Reading the interface between a nanobody and a DUF4878 protein

The target is a DUF4878 domain-containing protein from Acidithiobacillus, or possibly one domain of it.

Target sequence: MKSARKTVAAAAVVLALGGCSVSPNASPDASVQAYVQDLIAQDYKGLNRVLYLGPKSEYSAADYQSMDQKLEAFSRGLAAKVAAHGGLERVKILNVQKEKQDDQEVARVTFVLIGKDGKQVDVPSTLVTIHTKEGWKVNPMAS

Its site combines helix residues, including Y35, L39, M67, K70, L71, F74 and K81, with strand residue L127 and loop residues such as Y59, P140 and M141.

The binder is a nanobody, numbered sequentially along its chain, that starts as: EVQLVESGGGLVQAGGSLRLSCVASGITSRFLTYAWYRQPPGNERDWVATIFLHFTDPADSVKGRFTVSRDNAKNTLYLQMNSLEPEDTATYYCWDDDRKIWGQGTLVTVSS

The predicted pose of the binder on its target:
Amino acid sequence: MKSARKTVAAAAVVLALGGCSVSPNASPDASVQAYVQDLIAQDYKGLNRVLYLGPKSEYSAADYQSMDQKLEAFSRGLAAKVAAHGGLERVKILNVQKEKQDDQEVARVTFVLIGKDGKQVDVPSTLVTIHTKEGWKVNPMAS
Amino acid sequence: EVQLVESGGGLVQAGGSLRLSCVASGITSRFLTYAWYRQPPGNERDWVATIFLHFTDPADSVKGRFTVSRDNAKNTLYLQMNSLEPEDTATYYCWDDDRKIWGQGTLVTVSS
């Protein structure tokens, strides 16, 4: 069921950013942490820095518009799941498995979201990250 | 021209499992959003699950039993159906939400 309403105040999630942190592109796990945090905070500028979708020539302007709308809807859903647990406590990294695919460095990052109630928000997830010229980014189309 | 072809349907006993496939043919830039729908006999087509990028969202009626996934290298969408019940009997369709294209459907029959 898709979220009907935004229930997580962006300010509450962003407050976790007060400490010094590693660049979001510095490592596979850093990119996943930033990606999830930016989704929950609905920080689409931050998302653009850590999101890799492949060559822009593969997408029309209509594709990007549709993608933005759906990304907004799904990020609201994730934010609502996290809010049901009082907010995000942390993104717990369970495993990082580096590999090479077609002369590209990639890494599979397995993680789970821990809510402020100390419980897992959902089952563990795995995301593929890719090392670009700008550093590590999440490739949500890879599997 | 994109076409969607489902397969993997058949007759299965209650409690069993099936894995449906939906293969996209034609030139595709990337499948961004896909869904599975089902149409029980004599009823309207109901939403089953959606996948967008890495996000998956199953309907409440199938949550915990059905899993949607994709293999972009094969241009294939999957629906893993576990703990099947007679109420899951339906023609299952895949849907490309970006291009608004239906597949032709594959019949799943769950016997009690």

All structures and binding effects here are computed estimates, untested by experiment. Mutations are always in the binder, and each design is built on and compared with the template, the best design so far.

Q: Suppose someone swaps in L32->F + D57->Y. Would that be an upgrade for binding?

A: No, a predicted downgrade. In the template, L32 in CDR1 rests against target Y59 and M141, while D57 in CDR2 has no steady contact. With larger aromatic side chains at both positions, no reliable pose emerges, so neither mutation can be singled out.

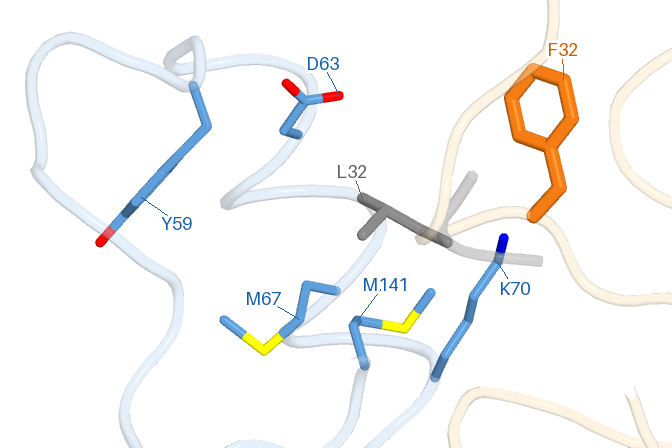
L32->F near target Y59, M67 and M141, with the old side chain gray, the new one orange and target residues blue. The close-ups each come from a single predicted structure, whose polar contacts are dashed; only those that persist from model to model count as bonds in the text.

Q: Does S29->H + R30->L + L32->F make the binder stick better?

A: No, predicted binding worsens. Among these CDR1 changes, leucine at 30 lies against target Y59 and M141 but cannot keep arginine's salt bridge to E58. H29 makes no steady contact, and F32 only grazes target K70. The pose shifts: binder F31 gains contacts with target M67 and K70, but binder T33, F52 and H54 each lose one, apparently a poor trade.

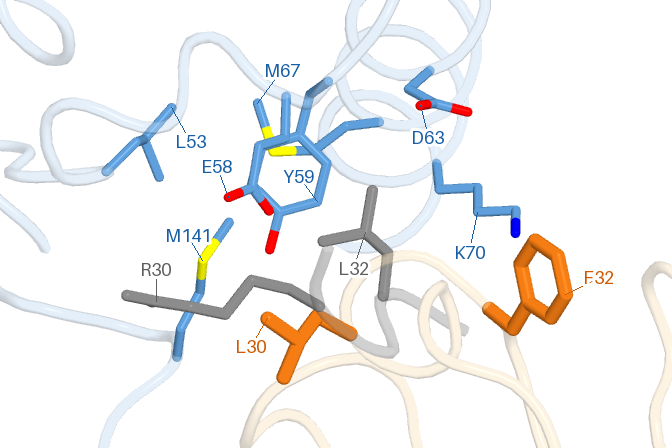
R30->L + L32->F near target E58, Y59, K70 and M141.

Q: Is this binder improved by R30->K + H54->N + D57->E?

A: It appears not; modelled binding worsens, and the pose becomes uncertain. H54 in CDR2 ordinarily hydrogen-bonds to target Y35 and touches L127 and P140. Asparagine lacks its ring, and lysine at 30 keeps the charge but changes the geometry offered to target E58. Either might matter, as might the longer acid at 57.

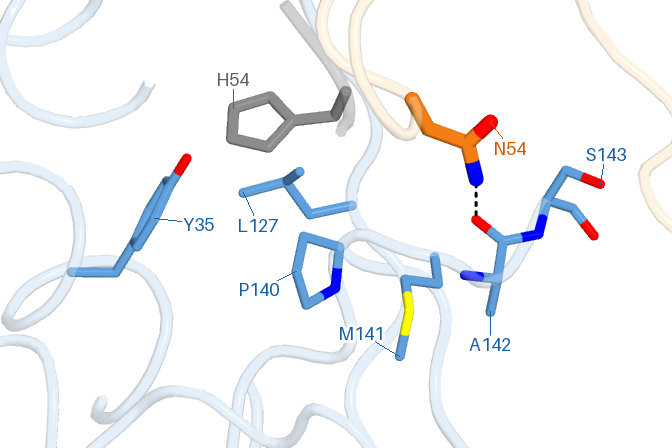
H54->N near target Y35, L127 and P140.

Q: For L32->W + F52->E + D98->T, which way does binding move?

A: Sharply downward in the prediction, with no dependable pose. F52 in CDR2 lies against target M67, K70, L71 and F74, and putting glutamate on this largely nonpolar surface is probably costly. Threonine also removes the salt bridge from D98 in CDR3 to target K70, while tryptophan adds bulk at 32.

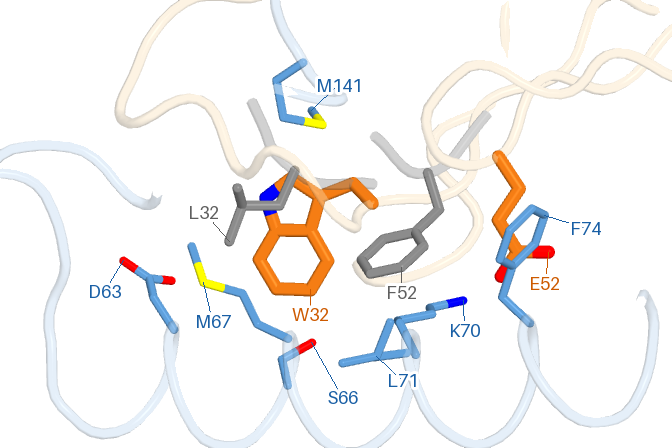
L32->W + F52->E near target M67, K70, L71 and F74.

Q: Would swapping in F52->P + D57->G + D98->N be an upgrade?

A: No, a large predicted downgrade, again without a credible pose. Proline removes the aromatic ring at 52 and constrains the backbone, while glycine loosens it at 57. Asparagine resembles D98 in shape but has no charge to pair with target K70. Losing both ring and charge plausibly explains the drop.

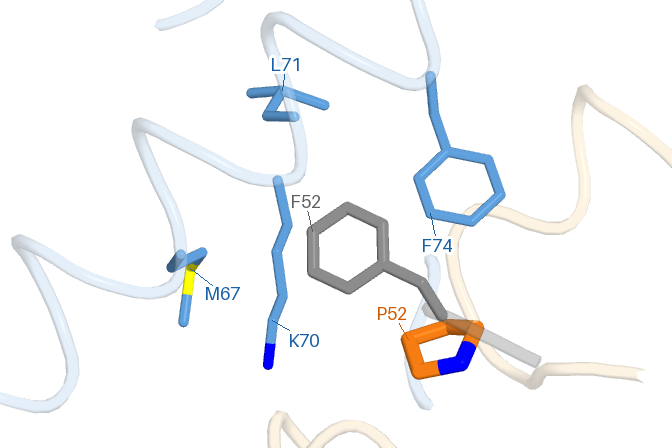
F52->P, laid onto the earlier design's pose, near target M67, K70, L71 and F74.

Q: Does H54->F + F55->L + D57->E help the binder hold the target?

A: No, binding is expected to weaken, and the model cannot place the binder with confidence. Phenylalanine at 54 cannot make histidine's side-chain hydrogen bond to target Y35. Leucine keeps neighboring position 55 hydrophobic but offers less surface to target L39 and F74. Their effects cannot be separated from each other or from E57.

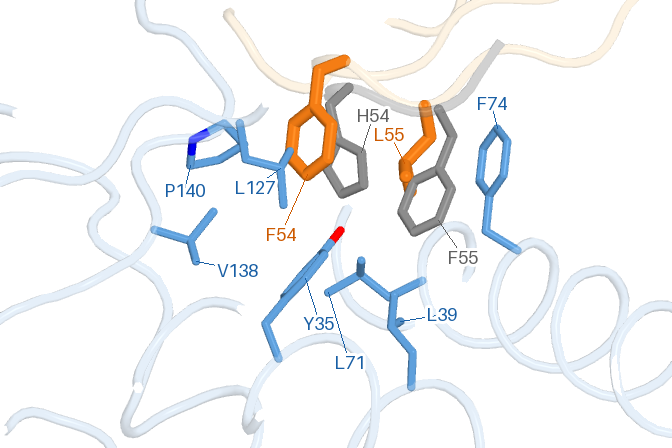
H54->F + F55->L near target Y35, L39, F74 and P140.

Q: Is the binder improved by S29->R + L32->F + D97->W?

A: It appears not; predicted binding is about the same. F32 now nestles against target L53, M67 and M141, while R29 only brushes E58 and Y59. In CDR3, tryptophan gives up D97's salt bridge to target K70 and finds no steady partner. Gains and losses may cancel, and phenylalanine at 32 can evidently be accommodated.

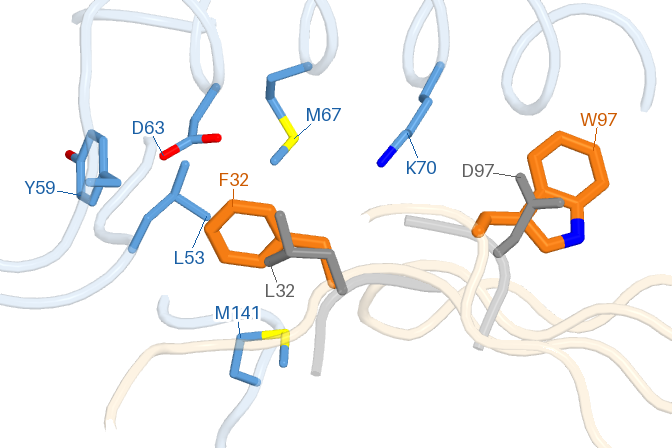
L32->F + D97->W near target L53, M67, K70 and M141.

Q: For L53->M + D57->E, which direction does binding take?

A: Upward: predicted binding improves. In CDR2, flexible methionine keeps leucine's contacts with target P140 and M141. Glutamate, one carbon longer than aspartate, forms a new salt bridge to target K81. Binder R30 also gains a hydrogen bond to target Y59, as L32 leaves that residue. The added reach at 57 may help, though it is not tested alone. Both mutations enter the template.

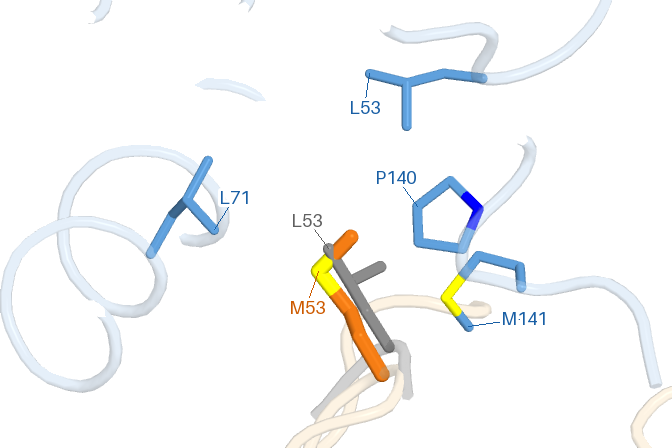
Binder L53->M near target L71, P140 and M141.

Q: Suppose R30->V + L32->V + F55->T goes in. Is that an upgrade?

A: No, a steep predicted downgrade, with no trustworthy pose. Valine cannot reproduce R30's salt bridge to target E58 or its hydrogen bond to Y59. Small, polar threonine replaces a ring that covers target L39, L71 and F74. These losses seem likelier causes than trimming L32, which now only grazes target K70.

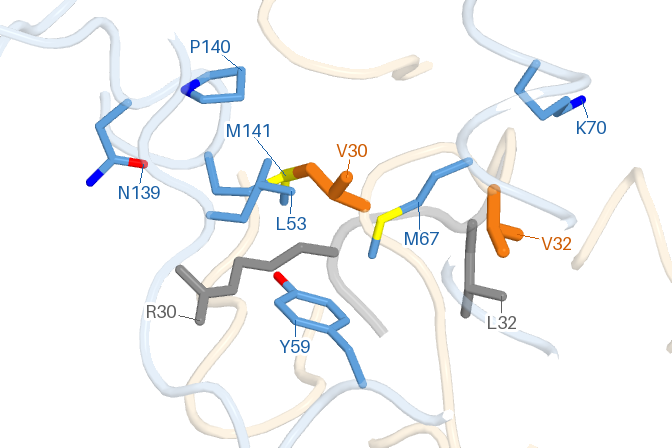
R30->V + L32->V near target Y59, K70 and M141.

Q: Does F52->S + H54->Y + F55->L make the binder stick better?

A: No, computed binding is far worse, and no convincing pose remains. Both phenylalanines touch target L71 and F74, so shrinking them together probably strips much of the hydrophobic contact. Tyrosine at 54 can hydrogen-bond, but it needs more room than histidine beside target Y35.

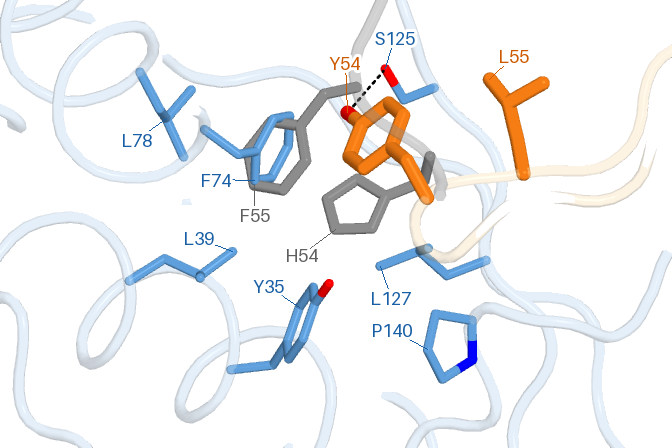
H54->Y + F55->L near target Y35, L39, F74 and P140.

Q: Is the binder improved by L32->F + F55->R?

A: It appears not; predicted binding falls sharply, and the pose is unresolved. Arginine brings a charge to the nonpolar patch of target L39, L71 and F74. Because F32 is tolerated in an earlier design, R55 is the likelier cause, although the template has changed since then.

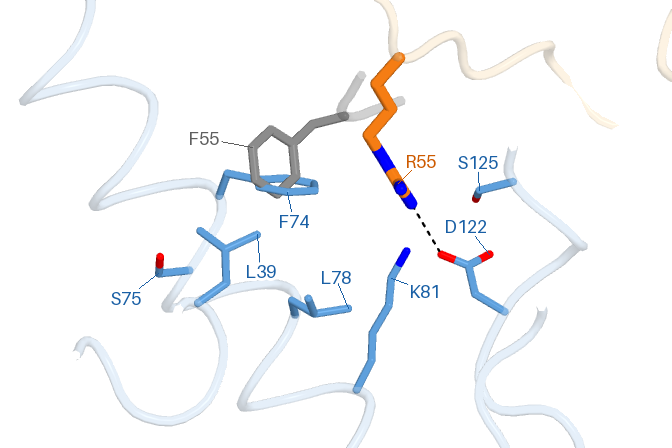
F55->R near target L39, F74 and L78.

Q: For R30->K + F52->Y + F55->Y, which way does binding go?

A: Far downward in the model, with no reliable pose. The mutations look conservative, yet each tyrosine brings a hydroxyl that may lack room or a partner around target L71 and F74. Lysine may also fail to engage target E58 and Y59 together as arginine does.

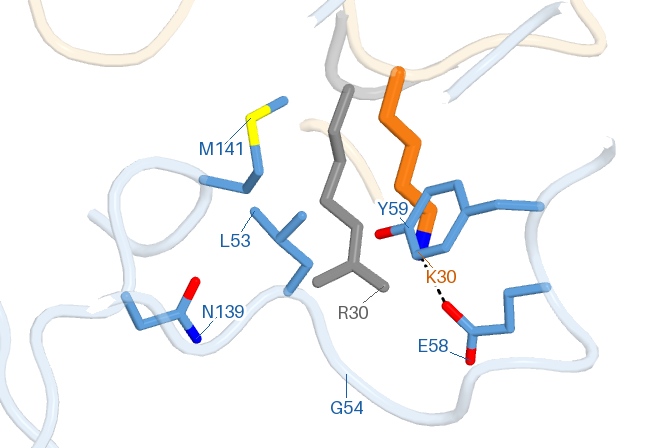
R30->K near target E58 and Y59.

Q: Would F31->Y + F55->W + D98->F be an upgrade?

A: No, a major predicted downgrade that leaves the pose undetermined. In CDR1, F31 sits among target L53, Y59, M67 and M141, where a hydroxyl may fit poorly. Tryptophan could be too large for the space F55 fills, and phenylalanine at 98 forfeits a salt bridge to target K70.

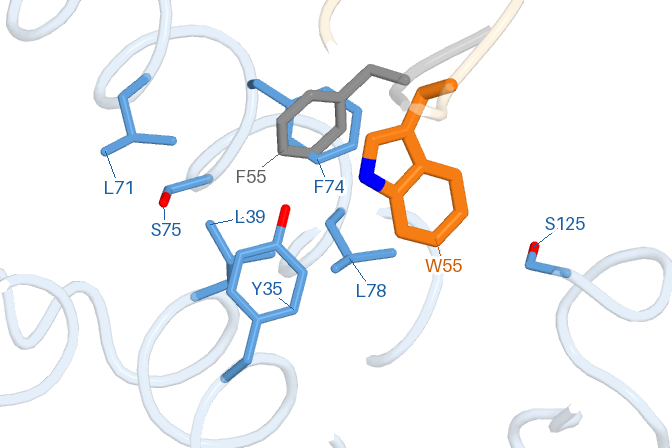
F55->W near target L39, L71, F74 and L78.

Q: Does L32->S + E57->Y + D98->E strengthen binding?

A: No, it is predicted to weaken. Y57 leans on target K81 but loses the salt bridge, and binder H54 loses its side-chain contact with target P140. Those losses may explain the result, since S32 still grazes target K70, and E98 keeps its K70 salt bridge while adding a hydrogen bond to S66.

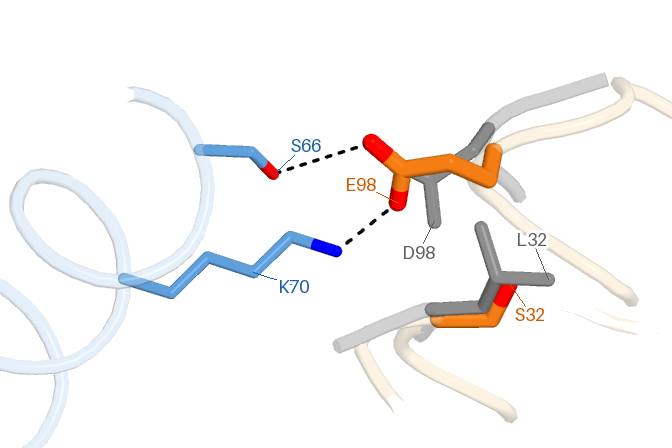
D98->E + L32->S near target S66 and K70.

Q: Is the binder improved by S29->H + T33->E + R99->Y?

A: It appears so; predicted binding improves. In CDR1, glutamate at 33 replaces threonine's hydrogen bond to target K70 with a salt bridge and also touches F74, as binder T50 now does. H29 makes only glancing contacts, and position 99 in CDR3 still has no steady partner. E33 is thus the likeliest contributor, and the gain comes despite binder R30 losing its bonds to target E58 and Y59. All three mutations join the template.

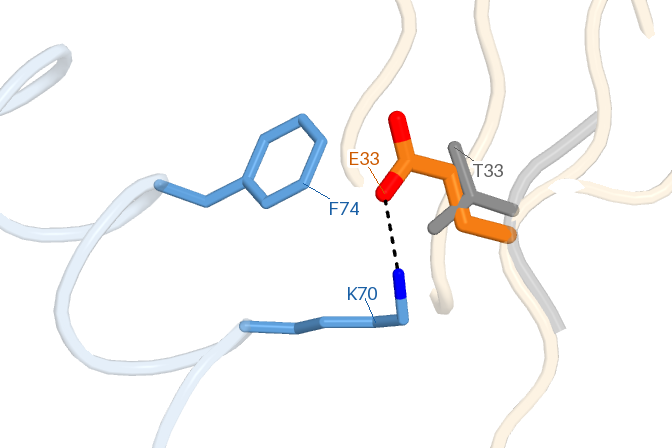
T33->E near target K70 and F74.

Q: For H29->A + H54->S + P58->Y, which direction does binding take?

A: Upward, according to the prediction. Serine keeps the hydrogen bond to target Y35 and the contact with P140, giving up L127. A29 only brushes target D63, and position 58 in CDR2 has no steady contact before or after. Elsewhere, the binder's R30 backbone hydrogen-bonds to target D63, F55 reaches S75, and E57 meets F74. The smaller serine may let CDR2 settle more closely, but losing proline could also reshape the loop. All three mutations are kept.

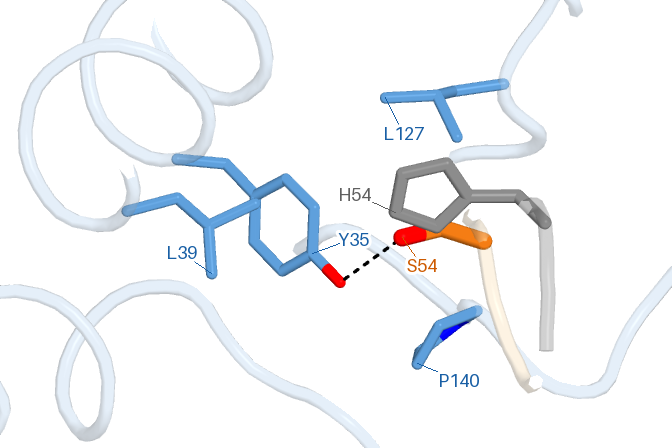
H54->S near target Y35, L127 and P140.

This last template is the best design overall. It is predicted to bind far better than the start, with moderate confidence in the modelled interface.

Final sequence: EVQLVESGGGLVQAGGSLRLSCVASGITARFLEYAWYRQPPGNERDWVATIFMSFTEYADSVKGRFTVSRDNAKNTLYLQMNSLEPEDTATYYCWDDDYKIWGQGTLVTVSS

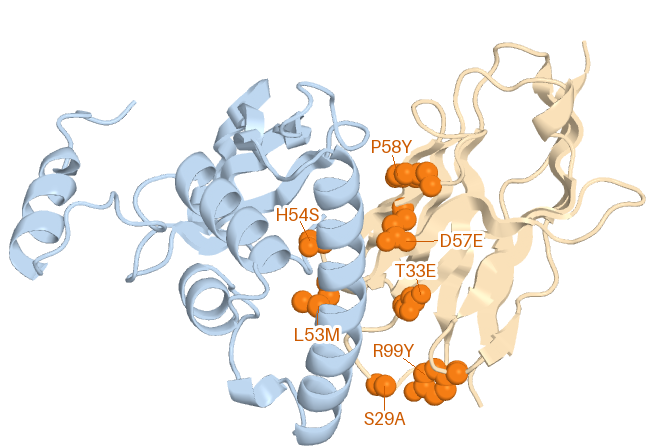
The whole final complex, with the target pale blue, the binder pale orange and side chains that differ from the start as orange spheres.

The predictions favor phenylalanines at binder positions 52 and 55, covering the hydrophobic surface around target L71 and F74. Every design that replaces either fares worse, even with other aromatics, though always alongside further mutations. Binder F31 and M53 extend the nonpolar contact to target M67 and M141. At 54, a small hydrogen-bonding serine suits target Y35, whereas designs with asparagine, phenylalanine or tyrosine do poorly.

The models also favor acids around target K70, supplied by binder E33, D97 and D98, with D97 apparently the more expendable aspartate. Arginine at 30 and glutamate at 57 are worth keeping, although their salt bridges to target E58 and K81 are absent from the final model. In the framework, binder K63 pairs with target D122, and N72 hydrogen-bonds to the backbone of target M141. The changes to avoid, on these predictions, are adding charge or polarity at 52 and 55, resizing either ring, and removing the negative charge at 98.